Reading a minibinder's interface with a hemerythrin domain

A tryptophan, with an arginine as its neighbour, marks one helix of the target, a hemerythrin domain-containing protein from Comamonadaceae. Facing it is a helical minibinder of 68 residues. All structures here are computed, and the effect of each change is inferred from how a prediction rates the interface, not from measurement.

Target sequence: MDIFEALRLSHDTQRAMAMQILDTATQDPKRGELFTEFKRELGAHAAAEERWFYLPLIEHDSTMGLARHGMGEHHEMDELVAELEKLETASTEWLEHFRKLQEKVFHHLDDEEEDFFPVAKQKLEQGQQSELAVGYEEDFAKFRIDKEPVSSAEDD

Starting binder sequence: MDEEEEEEFLREVKELLKKLAKAYKAGNKDEAYRIIIIVEEILARYPGGENVAYLLYLIRRIRRYWRR

The predicted pose of the binder on its target:
Amino acid sequence: MDIFEALRLSHDTQRAMAMQILDTATQDPKRGELFTEFKRELGAHAAAEERWFYLPLIEHDSTMGLARHGMGEHHEMDELVAELEKLETASTEWLEHFRKLQEKVFHHLDDEEEDFFPVAKQKLEQGQQSELAVGYEEDFAKFRIDKEPVSSAEDD
Amino acid sequence: MDEEEEEEFLREVKELLKKLAKAYKAGNKDEAYRIIIIVEEILARYPGGENVAYLLYLIRRIRRYWRR
Repeated sequence: MDIFEALRLSHDTQRAMAMQILDTATQDPKRGELFTEFKRELGAHAAAEERWFYLPLIEHDSTMGLARHGMGEHHEMDELVAELEKLETASTEWLEHFRKLQEKVFHHLDDEEEDFFPVAKQKLEQGQQSELAVGYEEDFAKFRIDKEPVSSAEDD
Repeated sequence: MDEEEEEEFLREVKELLKKLAKAYKAGNKDEAYRIIIIVEEILARYPGGENVAYLLYLIRRIRRYWRR
């Protein structure tokens, strides 16, 4: 498994979780639980990706801008999560705001897979792609256990 | 900071980030952490546009998770 395959596993999980949440009725008791799991997936993925994918790629001029842009999008998602945490989960307003988060997440994931991954694949040696995947998966698992992942929303 | 000053600043930060990436890749954890601290301090003192802010978000998150 290389780093791109490892990242795609979480990308697909995030897409599926977001669609499940969008399908909840306003009073569905699962909505809060699903959102908690979605936040854990998002946060763990972003943190492990930054350490094992963005940081190694900052070395190259052609991928530094892409990593910087991706970090900006991670920050925007953190802001949207913080906004959602202020709203009553059992409300139509909550789901409308969640749709904004879902749209941002899908756009970010699509852009990474379509634009960032091809450029990064040319810069990373194949052995390195496997080593990065090991580091990513190990830290992703650790961060997934963390109930309150680090957010950049407070860094404003 | 005007555009020319920001470009020179980002070029200096970029060289430090390249050193960080190399130290991290080489498994030099103490050197990597030391560079993280330096880059964060530099970025925090020069509040520029989005480019500086996004790098600061990245470095701060990496530093916070470094000790976990």

The binder's first helix lies against target Trp52, Leu55 and Ile58. Its third helix runs from target Arg68 and Met71 past Glu50 to a loop bearing Val150. Every change is in the binder, and each mutant is built on and compared with the working design, the best so far.

Problem. Does Y65E undermine what the starting design does well against the target?

Solution. No, it is predicted to build on it, and Y65E is carried forward. Binder Tyr65, in the third helix, touches target Ala47, Phe143 and Val150 and makes hydrogen bonds involving Arg51 and the Val150 backbone. Glutamate keeps the Phe143 contact and forms a salt bridge with target Arg51. Pairing that positive charge plausibly outweighs losing the ring.

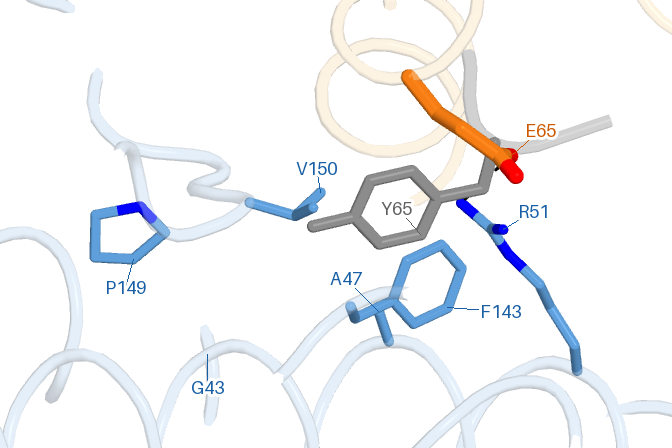
Y65E near target Ala47, Arg51, Phe143 and Val150, with the old side chain gray, the new one orange and target residues blue. The close-ups each come from a single predicted structure, whose polar contacts are dashed; some don't hold up in repeat predictions, and the text doesn't count them.

Problem. Suppose Y54V is introduced. What happens to binding?

Solution. Predicted binding decreases sharply. Binder Tyr54, early in the third helix, rests against target Arg68 and Met71. Valine reaches both, and Gly72 too, so lost partners are not the explanation. A small branched side chain may cover these long residues less well than a ring, and it is less suited to a helix.

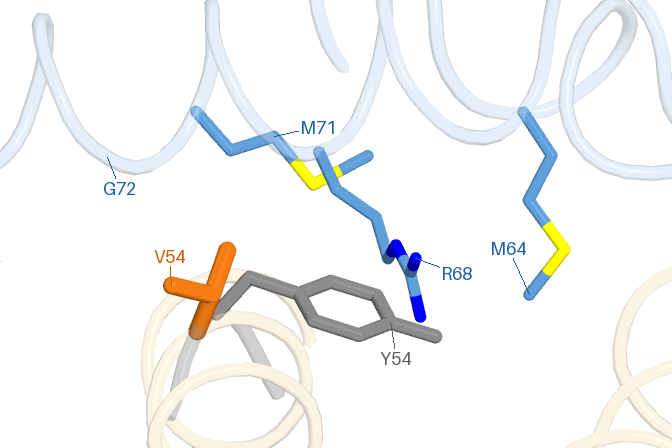
Y54V beside target Met64, Arg68, Met71 and Gly72.

Problem. Categorise K25R+R61I: affinity-enhancing, affinity-reducing or affinity-neutral.

Solution. Strongly affinity-reducing, by prediction. In the first helix, K25R trades a salt bridge with target Glu131 for one with Glu59, and touches Leu55 and Pro56. In the third, binder Arg61 bridges to target Glu50 and Asp78 and hydrogen-bonds to the Val150 backbone, whereas isoleucine only leans against Val150 and Ser152. Those lost polar links are a likely cause, but this mutant cannot separate the changes.

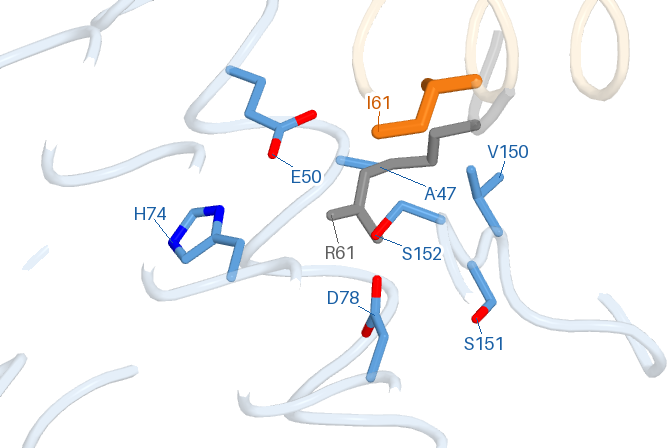
R61I among target Glu50, Asp78, Val150 and Ser152.

Problem. Label R61I alone as gain, loss or neutral with respect to binding.

Solution. A large predicted loss, and the model cannot place the binder reliably. Removing binder Arg61 is therefore damaging without K25R. Isoleucine has no charge for target Glu50 and Asp78, and no side-chain donor for the Val150 backbone, which probably accounts for the result.

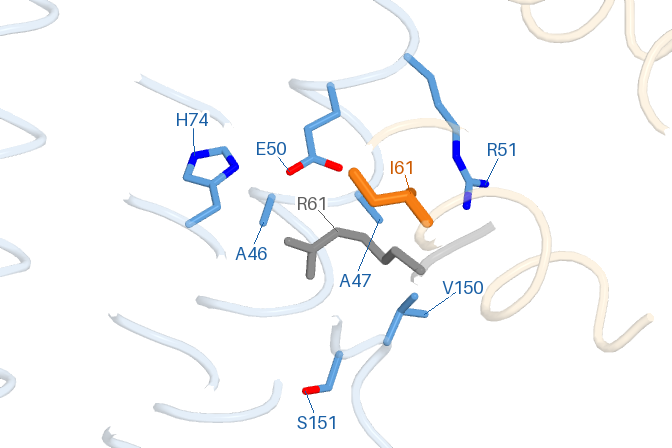
R61I, overlaid on the earlier design's pose, near target Ala47, Glu50 and Val150.

Problem. Which direction does binding move with Y57R?

Solution. Steeply downward, in the prediction. Binder Tyr57, in the third helix, touches target Gly72 and His75, while arginine touches His75, Ser152 and Asp155. Nearby, binder Arg60 and Arg64 lose hydrogen bonds to the backbone of target Ser152 and Ala153. The hold on that stretch may be disturbed, though the contacts do not clearly explain so large a drop.

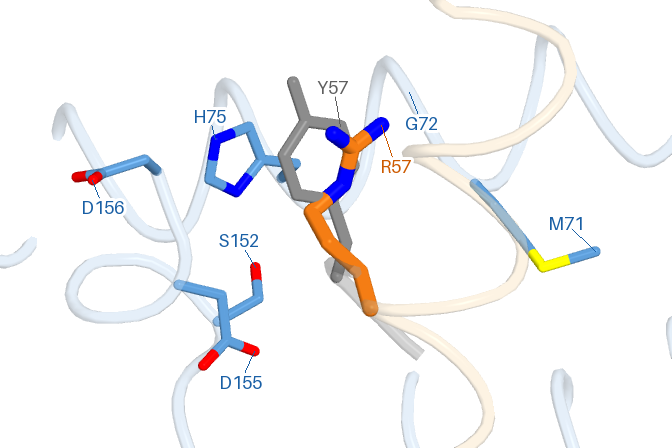
Y57R with target Gly72, His75, Ser152 and Asp155.

Problem. Does Y24W+I62E confer improved recognition of the target?

Solution. Yes, predicted recognition improves, and both changes join the working design. In the first helix, binder Tyr24 contacts target Arg51 and Leu55, whereas tryptophan lies against Arg51 and Trp52. In the third, binder Ile62 only grazes target Arg51, but glutamate forms a salt bridge with it. Binder Glu65 gives up its own bridge and sits near target Asp146, a like charge. A broad ring and an acid both suit an arginine, but neither change can be credited alone.

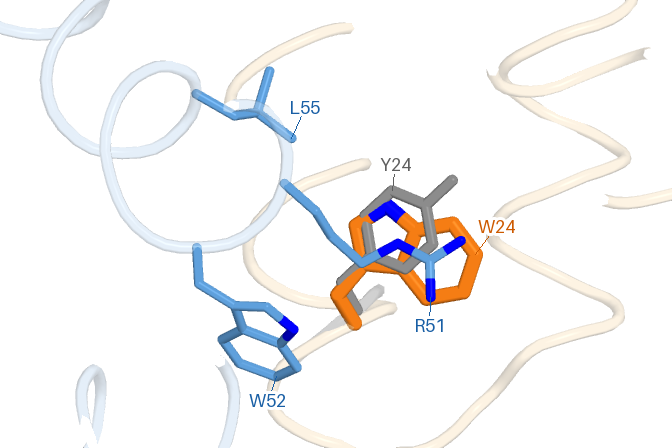
Y24W next to target Arg51, Trp52 and Leu55.

Problem. Does L20D+R68G undermine what the working design does well?

Solution. Yes, predicted binding suffers badly, and no dependable arrangement of the complex emerges. Binder Leu20, in the first helix, normally meets target Leu55, a poor partner for a charged aspartate. The binder's terminal Arg68 pairs with target Asp146, touches Val150 and hydrogen-bonds to the Glu148 backbone, and glycine has no side chain for such work. Either change, or both, could be responsible.

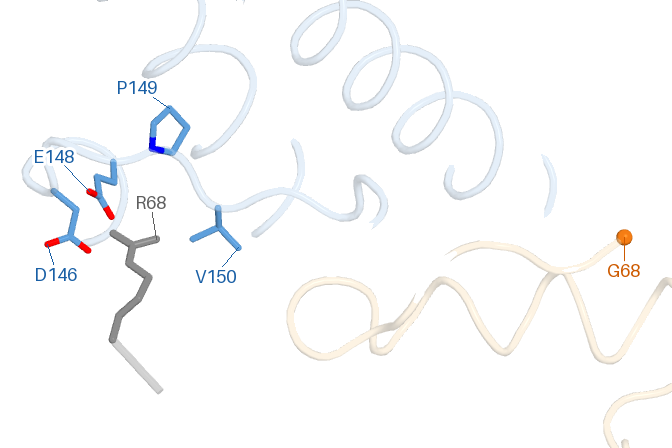
R68G, superimposed on the earlier design's pose, near target Asp146, Glu148 and Val150.

Problem. Suppose Y57R is introduced now, alongside binder Trp24 and Glu62. What happens to binding?

Solution. Predicted binding increases, and Y57R is kept. Arginine again leaves target Gly72, holds His75 and reaches Asp155, and binder Arg60 again releases Ser152. This time binder Arg64 gains a salt bridge with target Glu154. Extra positive charge may suit this acidic tail, but the similar contacts leave the reversal largely unexplained. The same change can fare differently in different backgrounds.

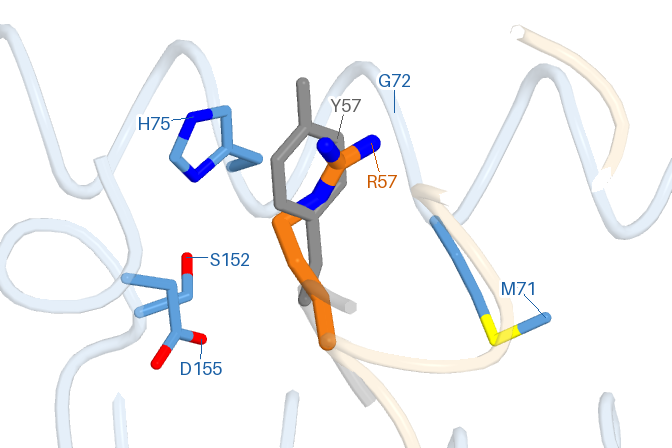
Y57R near target Gly72, His75 and Asp155.

Problem. Categorise R57K+E65V: affinity-enhancing, affinity-reducing or affinity-neutral.

Solution. Affinity-reducing, according to the model. Lysine at binder position 57 retains the charge and the contact with target His75 but no longer reaches Asp155. Valine at 65 keeps target Phe143 and Val150, loses Ala47, and removes the like charge near Asp146. Lysine's shorter reach or valine's poor fit in a helix could matter, and their shares are unknown.

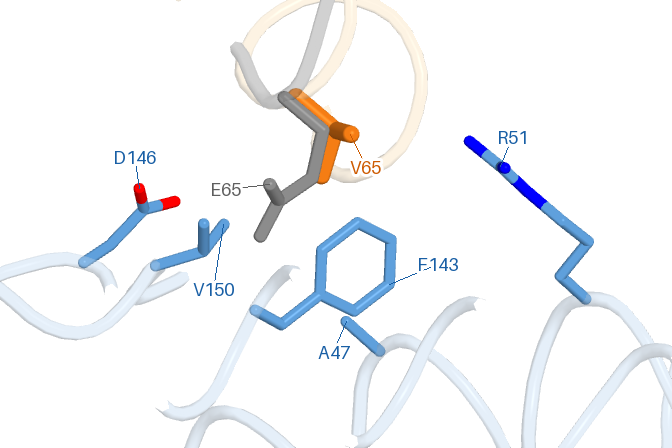
E65V among target Ala47, Phe143, Asp146 and Val150.

Problem. Label G49R as gain, loss or neutral for binding.

Solution. A large loss is predicted. Position 49 lies in the binder loop before the third helix, and neither residue holds a steady target contact. Elsewhere, binder Asn51 loses its hydrogen bond to target Arg68, and binder Arg64 its bridge to target Glu154. Glycine may permit a turn that sets up the helix, but direct contacts cannot confirm this.

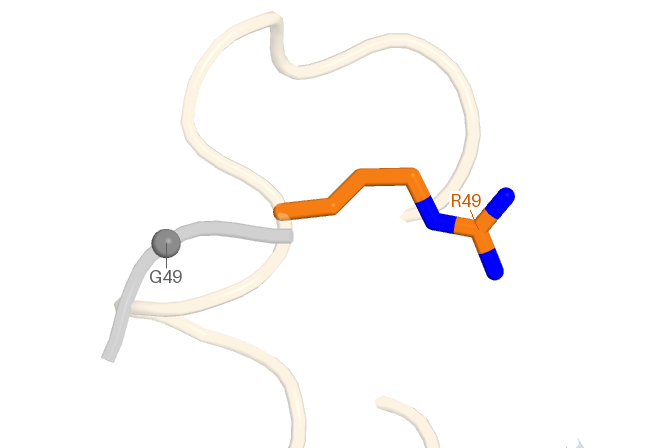
G49R, with no target residue near enough to draw.

Problem. Which direction does binding move with A53I?

Solution. Far downward, as computed. Neither alanine nor isoleucine at this third-helix position touches the target consistently, and binder Glu65 merely slips off target Ala47. The contacts do not explain the drop. The bulkier, branched residue might disturb the binder's own helix.

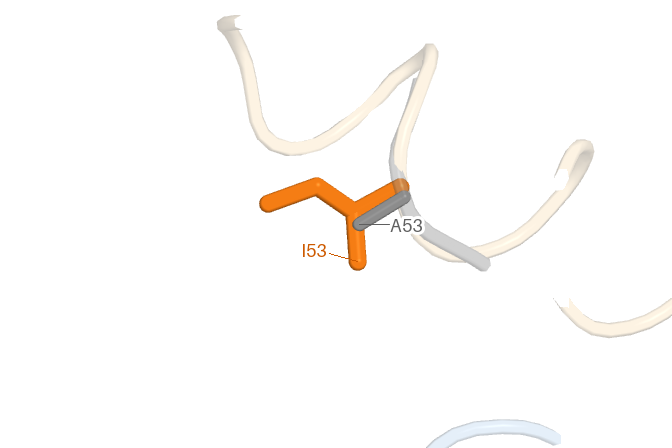
A53I, with no target residue within drawing range.

Problem. Does Y54V confer improved recognition in the present working design?

Solution. No, predicted recognition again worsens greatly. Valine still meets target Arg68 and Met71, as tyrosine does. Farther along the helix, binder Arg61 loses its hydrogen bond to the target Val150 backbone and some contact with target Glu50. The ring may help seat the whole helix.

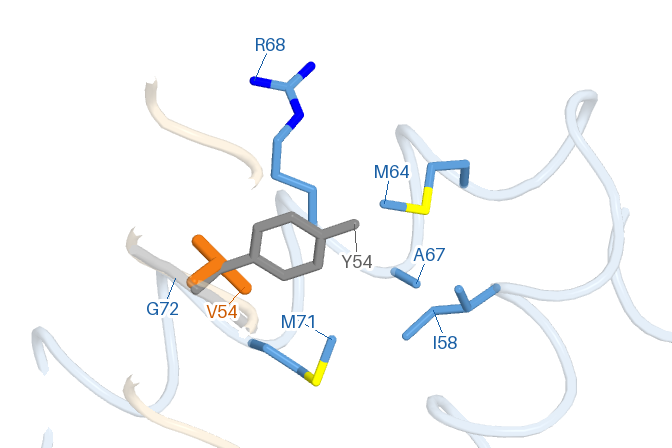
Y54V facing target Ile58, Met64, Arg68 and Met71.

Problem. Does E65A undermine what the working design does well?

Solution. No, predicted binding keeps pace, and the working design retains Glu65. Alanine touches only target Phe143, giving up Ala47 and Val150 but also ending the like-charge encounter with Asp146. These effects may cancel. With binder Glu62 now pairing with target Arg51, the glutamate at 65 appears dispensable.

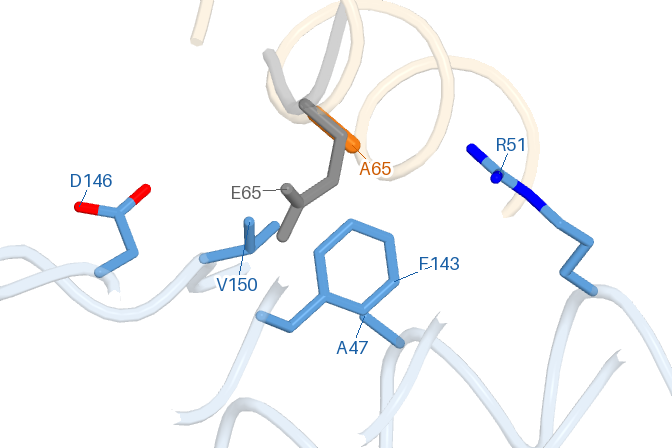
E65A near target Ala47, Arg51, Phe143 and Asp146.

Problem. Suppose R61V is introduced. What happens to binding?

Solution. Predicted binding falls heavily. Valine touches target Val150 and Ser152, but the salt bridges to Glu50 and Asp78 disappear, as does the backbone hydrogen bond. As with isoleucine, nonpolar contact seems a poor substitute for arginine's charge and reach.

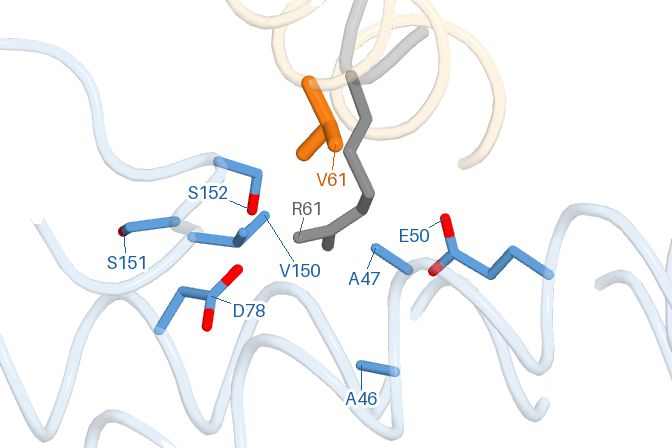
R61V with target Glu50, Asp78, Val150 and Ser152.

Problem. Categorise L17A: affinity-enhancing, affinity-reducing or affinity-neutral.

Solution. Markedly affinity-reducing, in the model. Binder Leu17, in the first helix, nestles against target Leu55 and Ile58. Alanine loses Ile58 and only brushes Leu55, probably leaving this hydrophobic patch poorly covered.

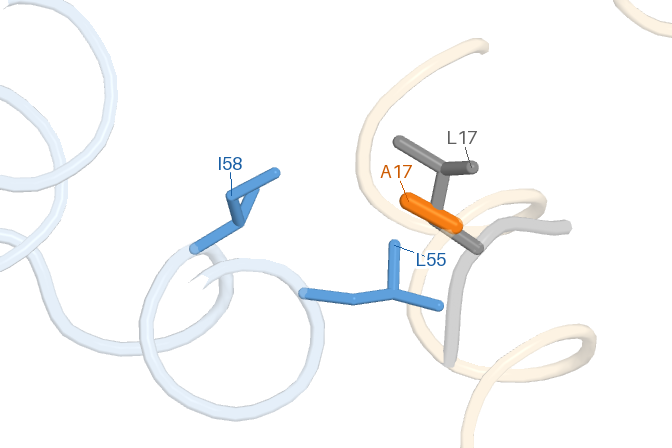
L17A opposite target Leu55 and Ile58.

Problem. Label R61Y as gain, loss or neutral for binding.

Solution. A large predicted loss, with the binder's placement left uncertain. Tyrosine is big and can donate a hydrogen bond, yet it cannot form the salt bridges that binder Arg61 makes with target Glu50 and Asp78. Missing positive charge is common to every replacement here, and is the likeliest cause.

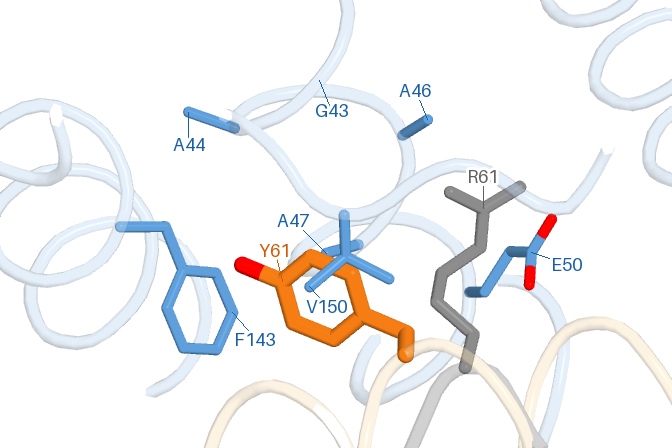
R61Y, set onto the earlier design's pose, near target Ala47, Glu50, Phe143 and Val150.

Problem. Which direction does binding move with L20E?

Solution. Sharply downward, by prediction, and the model settles on no trustworthy complex. Binder Leu20 makes a nonpolar contact with target Leu55. Glutamate would put a charge against that surface, presumably at a cost that nearby target Arg51 does not repay.

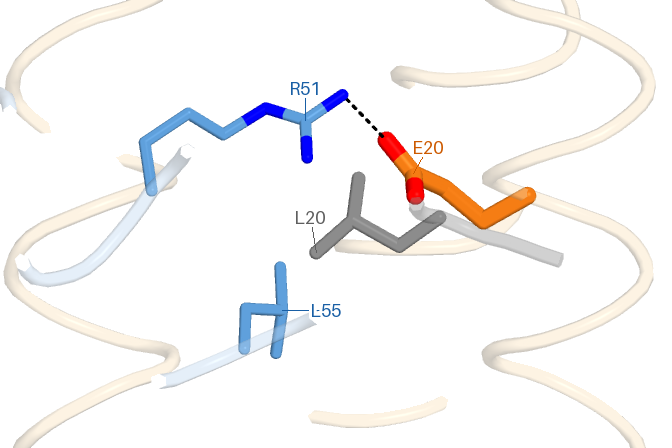
L20E near target Arg51 and Leu55.

Problem. Does L20W confer improved recognition of the target?

Solution. No, predicted recognition is much worse, and the docking is again unreliable. Tryptophan is hydrophobic but far bulkier than leucine, and may not fit against target Leu55. Together with the acidic replacements, this suggests that binder position 20 depends on size as well as nonpolar character.

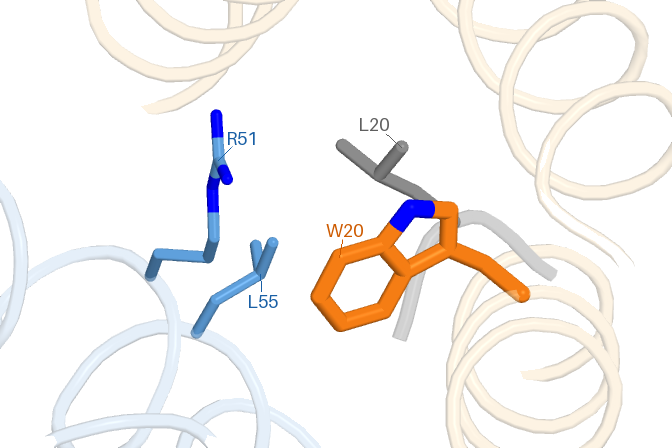
L20W beside target Arg51 and Leu55.

Problem. Does E50L+Y54V undermine what the working design does well?

Solution. Yes, it severely weakens predicted binding. At binder loop position 50, glutamate and leucine alike only skim target Arg68. Valine at 54 keeps target Arg68 and Met71, while binder Arg61 loses some contact with target Glu50. Y54V alone already causes a large drop in this background, so E50L offers no evident rescue and its own effect is unresolved.

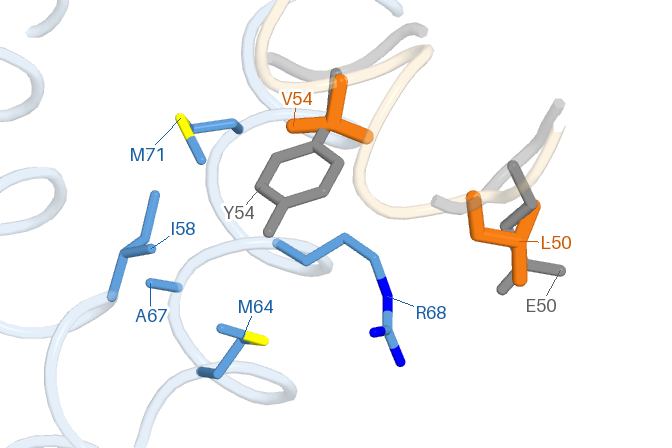
Y54V+E50L near target Met64, Arg68 and Met71.

The best design overall carries Y24W+Y57R+I62E+Y65E. It is predicted to bind far better than the start, and its interface is modelled with confidence.

Final binder sequence: MDEEEEEEFLREVKELLKKLAKAWKAGNKDEAYRIIIIVEEILARYPGGENVAYLLRLIRRERREWRR

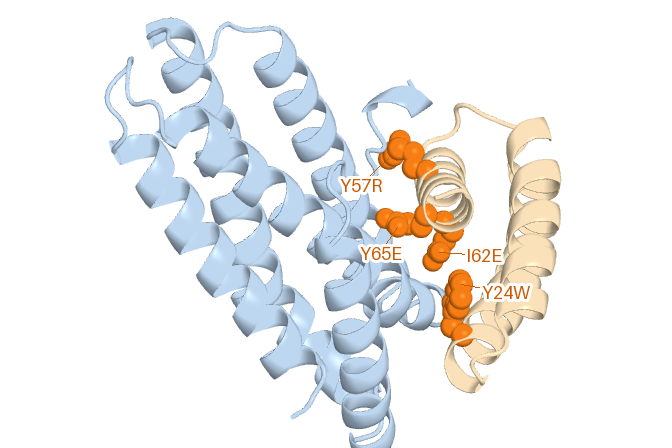
The whole final complex, with the target pale blue, the binder pale orange and side chains that differ from the start as orange spheres.

The predictions favor arginine at binder position 61, linking target Glu50, Asp78 and the Val150 backbone. They favor leucines at binder positions 17 and 20 over the hydrophobic patch of target Leu55 and Ile58, and tyrosine at 54 against target Arg68 and Met71. Target Arg51 appears to want an acidic partner, supplied first by binder Glu65 and later by Glu62, which is favored together with Trp24 against target Arg51 and Trp52. With that pair present, position 65 tolerates alanine, and arginine at 57 suits the region of target His75 and Asp155, though it is strongly disfavored without them.

The predictions argue against uncharged residues at binder position 61, shrinking Leu17 or Tyr54, and placing an acid or a bulky ring at 20. They also favor leaving binder Gly49 and Ala53 small, even though neither steadily touches the target.